The target is 30S ribosomal protein S9 from Candidatus Parvarchaeota, a component of the small ribosomal subunit. The site is a mostly helical surface that mixes hydrophobic and charged side chains, and the binder is an antibody Fv. All structures here are computer models, and all binding effects are predicted from them rather than measured.

Target sequence: MSKVNVFTAKRKTTVARGVIEQGDGSVYINSKSLDAYNDKLFKMMVTEPIILSGDTYKKYSFKIFVTGGGNMARATAVRAVIAKALSSKEKSLRKVFLSYDRTLLVDDKRVTEPQKPYRSAARALKQTSYR

Starting Fv: VH: QVQLVQSGAEVKKPGASVKVSCKAFGYSFLWYHIHWVRQAPGQGLEWVGWIAPVIGHTNYAQKFQGRVTMTRDTSISTAYMELSRLRSDDTAVYYCARSDGYRPAYNELDYWGQGTMVTVSS VL: DIQMTQSPSSVSASVGDRVTIACRASQSVQKFLNWYQQRPGKAPQLLIYAADRLHSGVPSRFSGSGSGTDFTLTINSLQPEDFATYYCQQSNKSPWTFGGGTKLEIK

Predicted structure:
């Protein structure tokens, strides 16, 4: 019998846990399909590792449970579970995820003086700032 | 009203490059992926690649790897496709089209630009 | 690459006829199959996504079916505006390839 791997990510009071199984690319969060979520920013953040994975995610389904925290902390934790799970299936994705946003694979630690975003691809809404 | 408006027709010599723009109106540019699809005269549709504007990630058909670059400028809701080392068989109408970023698995192209004719001739 | 084969390559039909267009994938694409209509000189327009879901504003005379490798677009009671070229496209695996097209002509 194959060992079931549970992937965990934490963001402040938020904890997400999930499993990856053979599937069709579907994502379930707290038993609800991602497609049925109404919060566009939440959905977009959760889909970041899916986008970065190219076709890899279509081989799998993700079942994720998340507790605590606000909506953005939940999105950050959930996307990290997906990224960790995909990296376990396709080793080359680890480098892709780290170069995009380290918090996809590493639990977040608040920096005491946040930097202004300069040239983040994921945060291109504000990229025109020259510092 | 959702609309994708492309730049005008281009005539190029073999070996040159072309950069086609696609400006989005009437929707949140970041929420949709932009695909590029071409159609040679009298021929069918050929997928070139796509870009996810929110993160700048791209995916190209292998046939175009090394010759195509897709970019975007989120401040003006515009996607770009640049094709280099043009050949006569790159003569085609180049379309941009969008797909829903919240349902990426389907990748249905629900709105298309008007097309940009690129002619490559000596 | 997943090859998409459409048949027939052309069909002649009369207004009011029922027409069926087939699309076959070289490997399973599950339900990740879209259909487009292209009128001469115009950009393609989405008809059906996810094999059988009708896009908003598309008349109910259009329907799609299938999963895996074999798919069908059906047009019931053809109208004059339906004479166009139809393309299937798979969206299961990049590159998201199109079929060769089916030209629907007036008889």
């Amino acid at each position: 019998m194959s060992k079931v791997n549970v992937f965990t990510a934490k963001r402040k009071t938020t904890v997400a846990r999930g499993v990856i199984e053979q599937g069709d690319g579907s994502v379930y969060i707290n038993s609800k399909s991602l497609d049925a979520y109404n919060d566009k920013l939440f959905k977009m953040m959760v889909t970041e590792p899916i986008i970065l994975s190219g076709d890899t995610y279509k081989k799998y389904s993700f079942k994720i449970f998340v507790t605590g925290g606000g909506n953005m902390a939940r999105a950050t934790a959930v996307r990290a579970v997906i990224a960790k799970a995909l990296s376990s299936k396709e080793k080359s994705l680890r480098k892709v995820f780290l170069s995009y946003d380290r918090t996809l694979l590493v639990d977040d630690k608040r920096v005491t003086e946040p930097q202004k975003p300069y040239r983040s691809a994921a945060r291109a809404l504000k990229q025109t700032s020259y510092r | 009203q959702v609309q994708l408006v492309q730049s005008g027709a281009e005539v190029k010599k073999p070996g040159a490059s072309v950069k086609v723009s696609c400006k989005a109106f009437g929707y949140s540019f970041l929420w949709y992926h932009i695909h590029w699809v071409r159609q040679a005269p009298g021929q069918g549709l050929e997928w070139v690649g796509w870009i996810a504007p929110v993160i700048g990630h791209t995916n190209y058909a292998q046939k175009f790897q090394g010759r195509v670059t897709m970019t975007r400028d989120t401040s003006i809701s515009t996607a770009y496709m640049e094709l280099s080392r043009l050949r006569s068989d790159d003569t085609a109408v180049y379309y941009c089209a969008r797909s829903d970023g919240y349902r990426p698995a389907y990748n249905e192209l629900d709105y298309w630009g008007q097309g940009t004719m690129v002619t490559v001739s000596s | 690459d997943i090859q998409m084969t459409q048949s027939p390559s052309s069909v002649s039909a009369s207004v009011g006829d029922r027409v069926t267009i087939a699309c076959r994938a070289s490997q399973s694409v599950q339900k990740f199959l879209n259909w487009y209509q292209q009128r001469p000189g115009k950009a393609p327009q989405l008809l059906i996504y996810a094999a059988d879901r009708l896009h908003s504003g598309v008349p109910s005379r259009f329907s799609g079916s299938g999963s895996g490798t074999d798919f069908t677009l059906t047009i019931n009671s053809l109208q004059p505006e339906d004479f166009a070229t139809y393309y299937c496209q798979q969206s299961n695996k990049s590159p998201w390839t199109f079929g060769g097209g089916t030209k629907l002509e007036i008889k």

H: and L: mark the binder's heavy and light chains, each numbered sequentially, and unprefixed residues belong to the target. At the start, H:His33, H:Trp50, H:Ile55 and H:His57 gather around Ile51, while H:Trp31 and H:Tyr102 rest against Lys40. The light chain makes backbone hydrogen bonds to Asp55 and Lys58. Each variant is built on the best design so far, called the reference, and compared with it.

## Variant 1: CDR-H2

For H:Ile55Trp/H:His57Tyr, the predicted verdict is a loss. Both original residues lie against Ile51 and Leu52, and H:Ile55 also reaches Tyr100. The variant cannot be placed reliably on the target, so its contacts are unknown. Two larger rings may overcrowd this patch.

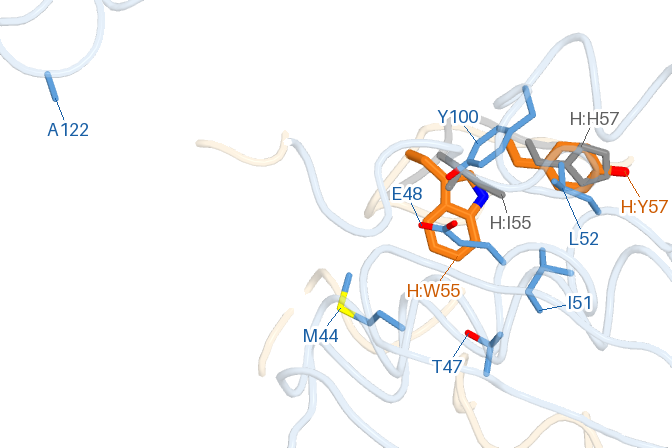
H:Ile55Trp/H:His57Tyr, with old side chains in gray, new ones in orange, and target residues including Ile51, Leu52 and Tyr100 in blue. Dashes in these pictures mark polar contacts in a single prediction; only those that persist from model to model count as bonds in the text.

## Variant 2: CDR-H2 and CDR-H3

If H:His57Trp/H:Asn107Trp goes in, the reference is expected to remain the better binder. H:His57 sits on Ile51 and Leu52, whereas H:Asn107 only grazes Lys58. Again no trustworthy binding geometry emerges. Both variants that enlarge H:His57 fare worse, which suggests limited room, though neither tests it alone.

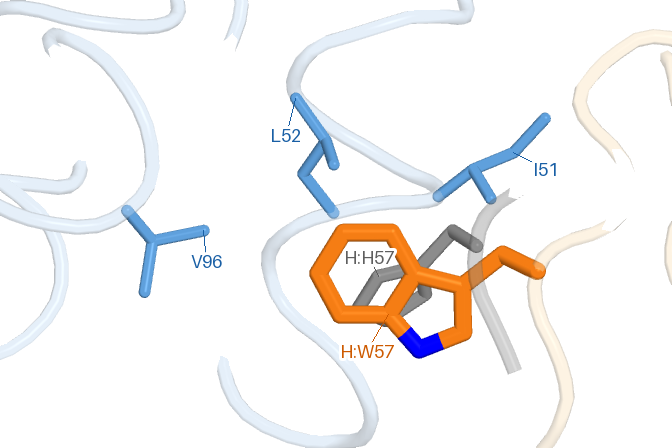
H:His57Trp beside target Ile51, Leu52 and Val96.

## Variant 3: CDR-H1 and CDR-H3

Looking at H:Ser28Asp/H:Tyr102Phe, the computed verdict is strongly favorable, and this becomes the reference. H:Ser28 has no stable contact, while the aspartate brings a negative charge just within reach of Lys40. Without its hydroxyl, the H:102 ring stays on Lys43 but leaves Lys40. Elsewhere, Lys58 gains a hydrogen bond from H:Asn107 and packing from L:Phe32. Charge attraction and a slight reseating could both help, but the two mutations cannot be credited separately.

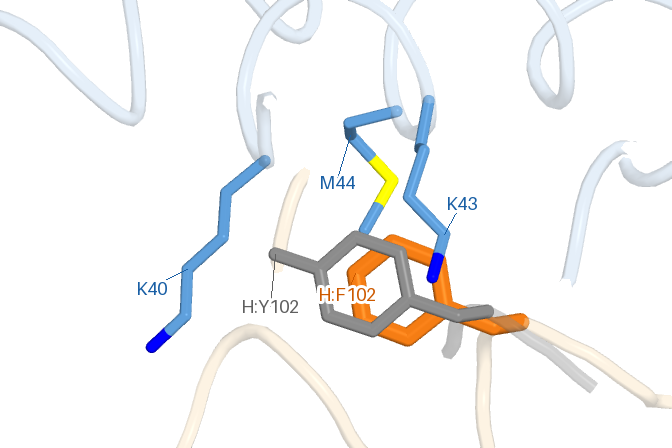
H:Tyr102Phe with target Lys40, Lys43 and Met44.

## Variant 4: CDR-H3 and CDR-L3

The predicted affinity of H:Asp100Ser/L:Ser94Arg falls far below that of the reference. L:Arg94 keeps the backbone hydrogen bond to Asp55 and adds packing and a salt bridge, and L:Trp96 also settles against Asp55. Neither residue at H:100 holds a steady target contact. These contacts do not explain the loss, a reminder that a new salt bridge guarantees little.

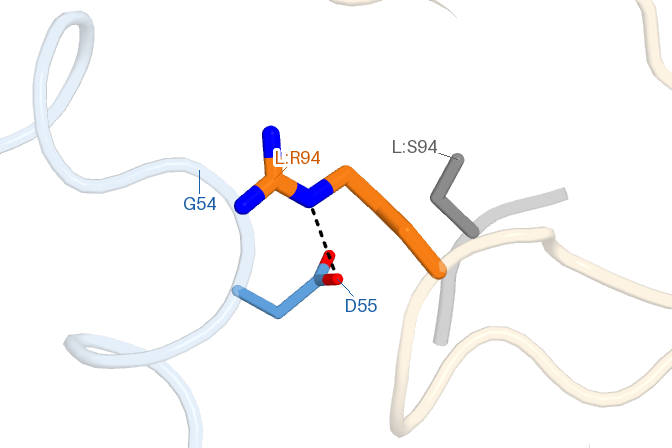
L:Ser94Arg near target Gly54 and Asp55.

## Variant 5: CDR-L3

L:Lys93Arg, placed in the reference, leaves modelled binding about where it was, and is not kept. The lysine brushes Asp55, while the arginine lies near the similarly charged Lys59. The swap preserves the positive charge and finds no new attractive partner.

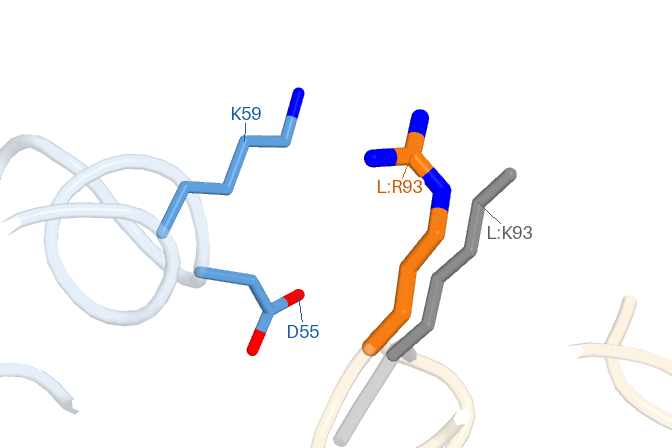
L:Lys93Arg with target Asp55 and Lys59.

## Variant 6: CDR-H3 and CDR-L1

The computed call on H:Arg103Tyr/L:Phe32Gln is unfavorable. H:Tyr103 retains the arginine's contact with Asp35, adds Ser26 and hydrogen bonds to the Val27 backbone. L:Gln32 gives up the ring's contact with Asp24 but stays on Lys58 and hydrogen bonds to it, while H:Asn107 loses its own bond to that lysine. The glutamine may simply trade one polar partner of Lys58 for another.

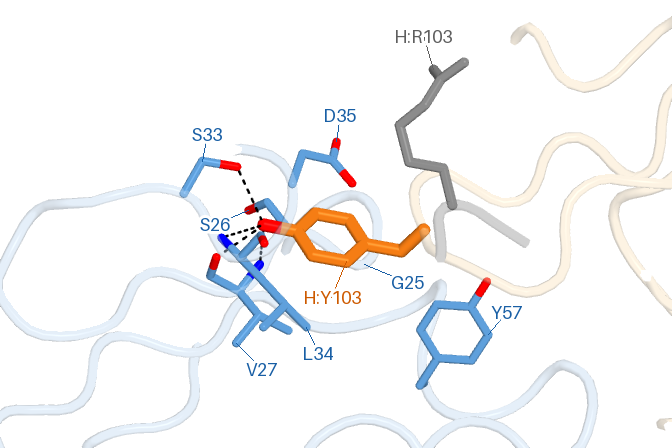
H:Arg103Tyr among target residues including Ser26, Val27 and Asp35.

## Variant 7: CDR-H1 and CDR-H3

For H:Leu30Tyr/H:Phe102Glu, the prediction is a large loss. In the reference, H:Leu30 skims Met44 and H:Phe102 leans on Lys43. A glutamate near lysines looks reasonable on paper, but the modelled complex is too uncertain to show any pairing. Losing the ring or adding bulk near Met44 could each be responsible.

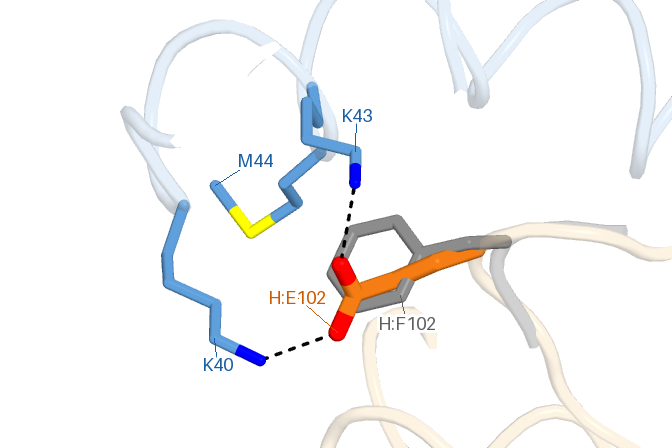
H:Phe102Glu beside target Lys40, Lys43 and Met44.

## Variant 8: CDR-L1

If L:Gln30Asp goes ahead, the reference is predicted to be much the better binder. The glutamine lightly touches Gly23 and Lys58, the aspartate makes no lasting contact, and the H:Asn107 hydrogen bond to Lys58 disappears. The new charge may disturb the arrangement around that lysine.

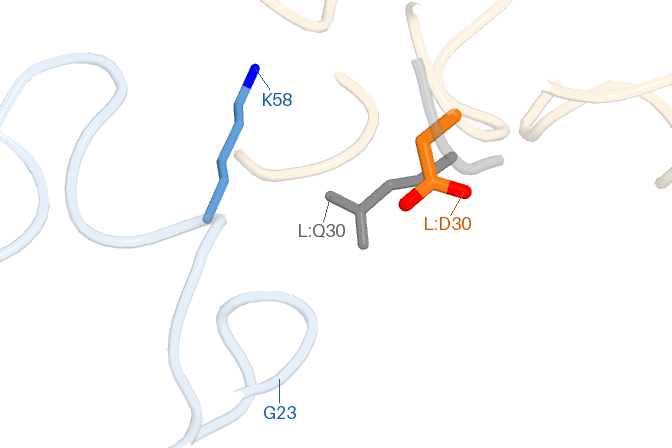
L:Gln30Asp with target Gly23 and Lys58.

## Variant 9: CDR-L3

With L:Asn92Tyr, the predicted binding verdict is favorable, and the mutation joins the reference. The asparagine makes only glancing contact with Asp55 and Lys58, whereas the tyrosine lies against Lys58. Lysine has a long hydrocarbon stem beneath its charge, and covering it with a ring plausibly explains the gain.

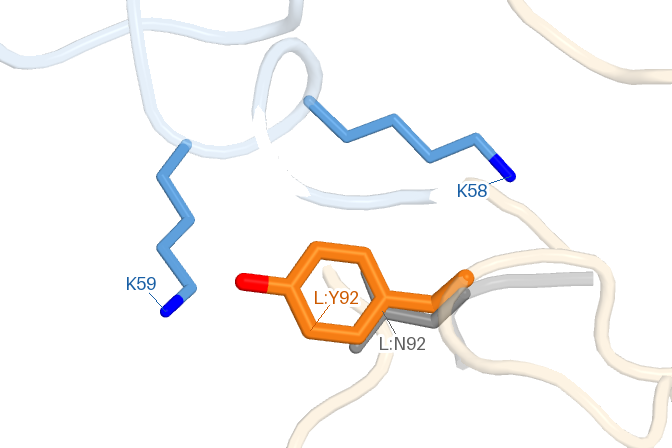
L:Asn92Tyr next to target Lys58 and Lys59.

## Variant 10: CDR-L1

The expected affinity of L:Gln30His roughly equals that of the reference, so glutamine stays. Its faint contacts with Gly23, Asp24 and Lys58 vanish with histidine at no clear cost. The earlier aspartate penalty therefore probably reflects something beyond lost contacts, such as its charge.

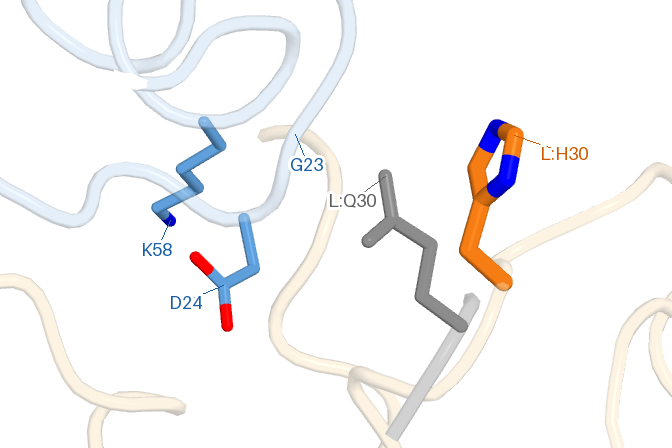
L:Gln30His near target Gly23, Asp24 and Lys58.

## Variant 11: CDR-H2 and CDR-L3

Putting H:Ile55Leu/L:Tyr92Val into the reference shifts predicted binding unfavorably. Leucine still meets Ile51, Leu52 and Tyr100, and valine still meets Lys58. New contacts even appear elsewhere, with Ile50, Tyr57 and Gly23, so the partners alone do not account for the result. Valine may cover the lysine less well, or leucine's branching may fit less snugly.

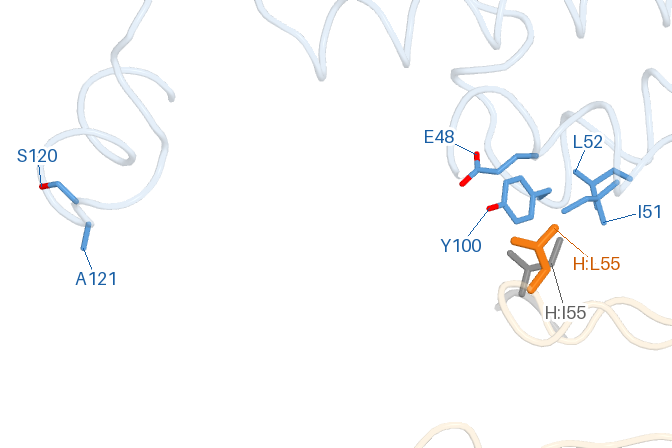
H:Ile55Leu among target residues including Ile51, Leu52 and Tyr100.

## Variant 12: CDR-L1

For L:Phe32Asp, the computed call is neutral, and phenylalanine is retained. A salt bridge to Lys58 replaces the ring's packing, and H:Pro104 picks up Ile50. However, the hydrogen bonds from the L:Ser91 backbone to Lys58 and from L:Trp96 to Asp55 are lost. The gains and losses appear to cancel.

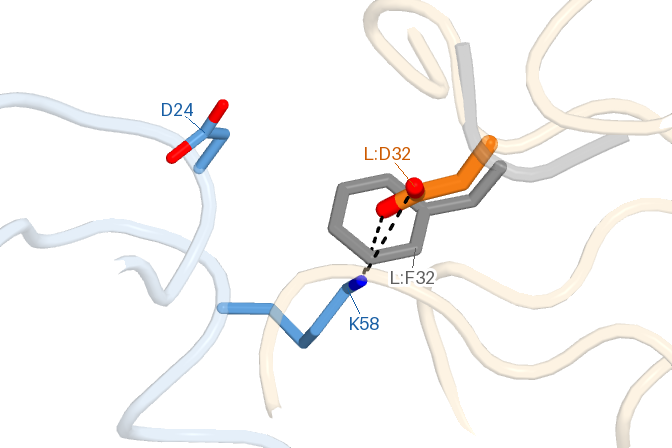
L:Phe32Asp with target Asp24 and Lys58.

## Variant 13: CDR-H2 and CDR-L3

H:Val54Met/L:Lys93Asn draws a neutral prediction, leaving the reference unchanged. Methionine keeps the valine's contact with Met44 but not with Leu125, and L:Asn93 grazes Asp55 much as the lysine does. Both positions seem to allow some variation.

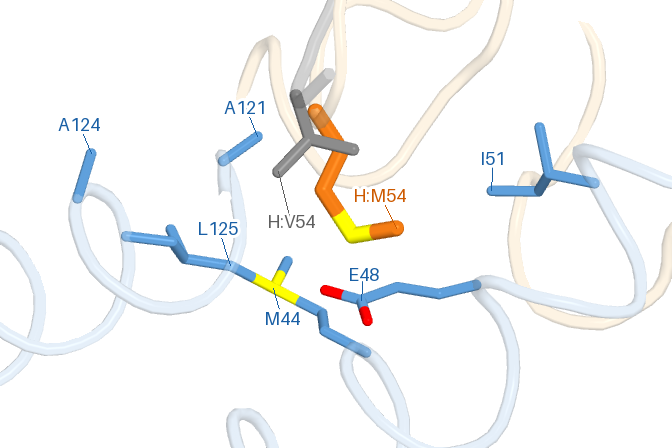
H:Val54Met with nearby target residues including Met44 and Leu125.

## Variant 14: CDR-H1 and CDR-L3

If H:Asp28Pro/L:Tyr92His is introduced, the reference is expected to bind far better. Proline removes the negative charge near Lys40, and histidine only skims Asp55 and Lys58, without the tyrosine's packing. H:Phe102 also loses Thr47, and H:Asn107 its hydrogen bond to Lys58. Loosening the hold on both lysines at once may explain the size of the drop.

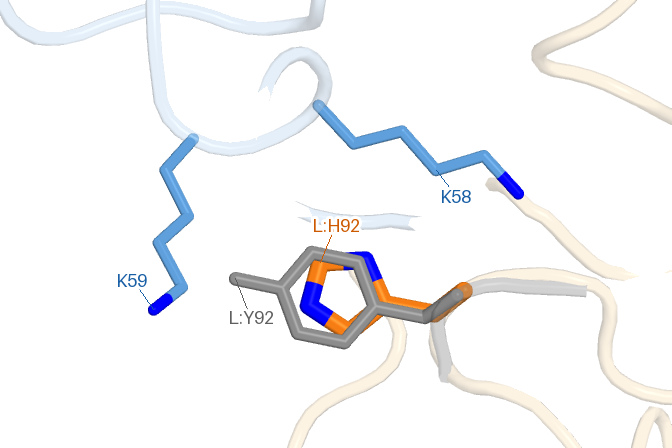
L:Tyr92His beside target Lys58 and Lys59.

## Variant 15: CDR-H3

Looking at H:Arg103Thr, the modelled verdict is neutral, so arginine stays. Threonine preserves the packing against Asp35 and adds a hydrogen bond to it. H:His33 also meets Ile51, and L:Gln30 bonds to the backbones of Gly23 and Lys58. Such hydrogen bonds may bring little because they replace bonds to water.

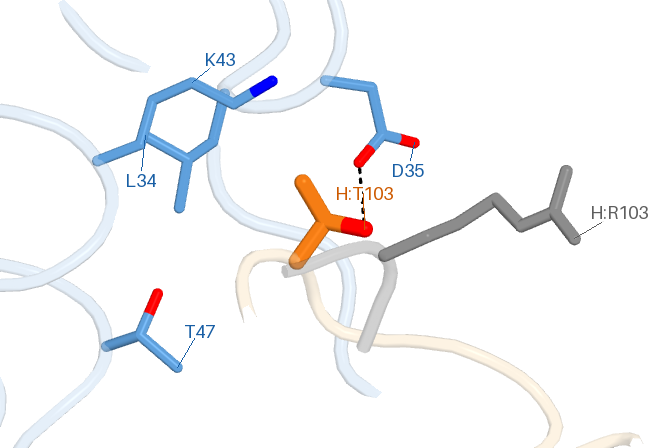
H:Arg103Thr with target Leu34, Asp35, Lys43 and Thr47.

## Variant 16: CDR-H1 and CDR-H3

The predicted affinity of H:Trp31Asp/H:Gly101Ile far exceeds that of the reference, and both mutations are carried forward. Like the tryptophan, H:Asp31 rests on Lys40, but it also forms a salt bridge. H:Ile101 presses against Thr47, which glycine hardly reaches. H:Phe102 gains Asp35 and Lys40, and H:His33 gains Ile51. Charge pairing and better filling of space probably both contribute, though neither is tested alone.

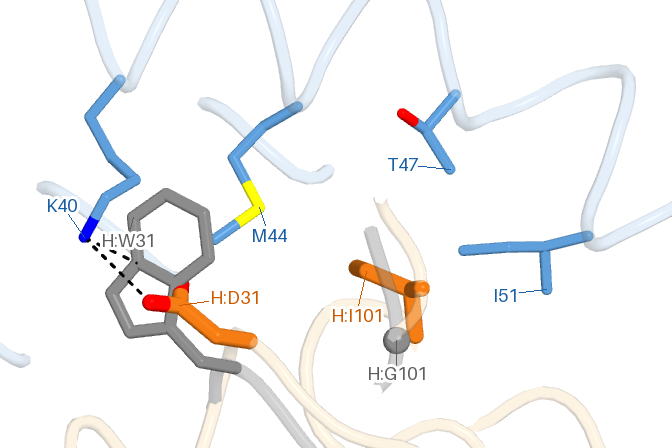
H:Trp31Asp/H:Gly101Ile with target Lys40, Met44, Thr47 and Ile51.

## Variant 17: CDR-H2 and CDR-H3

H:Ile55Met/H:Pro104Gln, placed in the new reference, shifts computed binding unfavorably. Methionine keeps the isoleucine's partners. H:Pro104 sits against Ile50 and Tyr57 with a backbone hydrogen bond to Tyr57, whereas glutamine bonds to Ser33 and touches Asp35. H:Ile101 moves from Thr47 to Met44 and Ile51, H:Phe102 loses Asp35, and H:Ala52 loses Ile51. The rigid proline may hold CDR-H3 in shape, although methionine could share the blame.

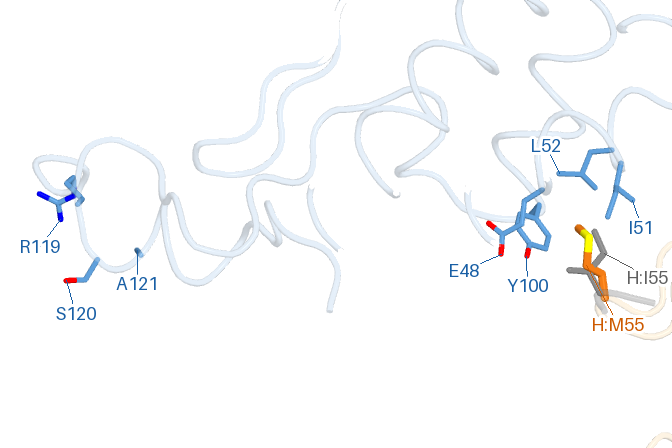
H:Ile55Met among target residues including Ile51, Leu52 and Tyr100.

## The best design and what the target favors

The best design is variant 16, which carries H:Ser28Asp/H:Trp31Asp/H:Gly101Ile/H:Tyr102Phe/L:Asn92Tyr and is predicted to bind far better than the start, with a confidently modelled interface.

Final Fv: VH: QVQLVQSGAEVKKPGASVKVSCKAFGYDFLDYHIHWVRQAPGQGLEWVGWIAPVIGHTNYAQKFQGRVTMTRDTSISTAYMELSRLRSDDTAVYYCARSDIFRPAYNELDYWGQGTMVTVSS VL: DIQMTQSPSSVSASVGDRVTIACRASQSVQKFLNWYQQRPGKAPQLLIYAADRLHSGVPSRFSGSGSGTDFTLTINSLQPEDFATYYCQQSYKSPWTFGGGTKLEIK

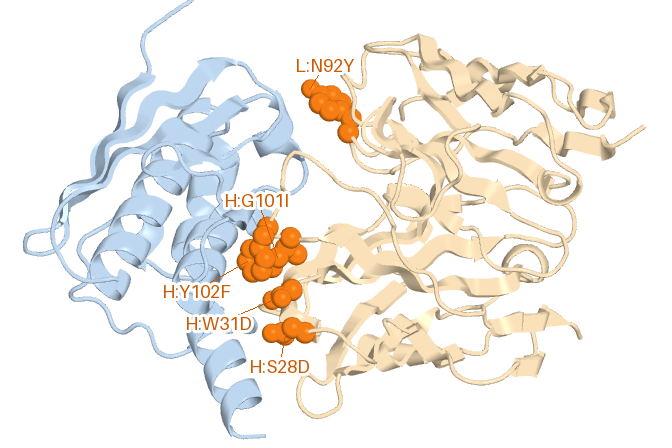
The final complex, with the target in pale blue, the binder in pale orange and side chains that differ from the start as orange spheres.

The predictions favor a hydrophobic center with a well-matched lysine on either side. Ile51 is surrounded by H:His33, H:Trp50, H:Ala52, H:Ile55 and H:His57. Nearby, H:Leu30 and H:Val54 cover Met44, H:Ile101 covers Thr47, and H:Pro104 meets Ile50 and Tyr57.

At Lys40, they favor acidic side chains at H:28 and H:31, both salt-bridged in the final model, with phenylalanine at H:102 alongside. At Lys58, they favor tyrosine at L:92, supported by hydrogen bonds from H:Asn107 and the L:Ser91 backbone, while L:32 accepts either phenylalanine or aspartate. L:Ser94 and L:Trp96 hydrogen bond to Asp55. Positions H:54, H:103 and L:93 tolerate some change.

The clearest thing to avoid is aspartate at L:30. On the weaker evidence of paired mutations, the predictions also discourage larger rings at H:57, replacing H:Ile55 or H:Pro104, glutamate at H:102, and the H:Asp100Ser/L:Ser94Arg combination. Judge any new polar contact together with what it displaces, since several appear here without improving predicted binding.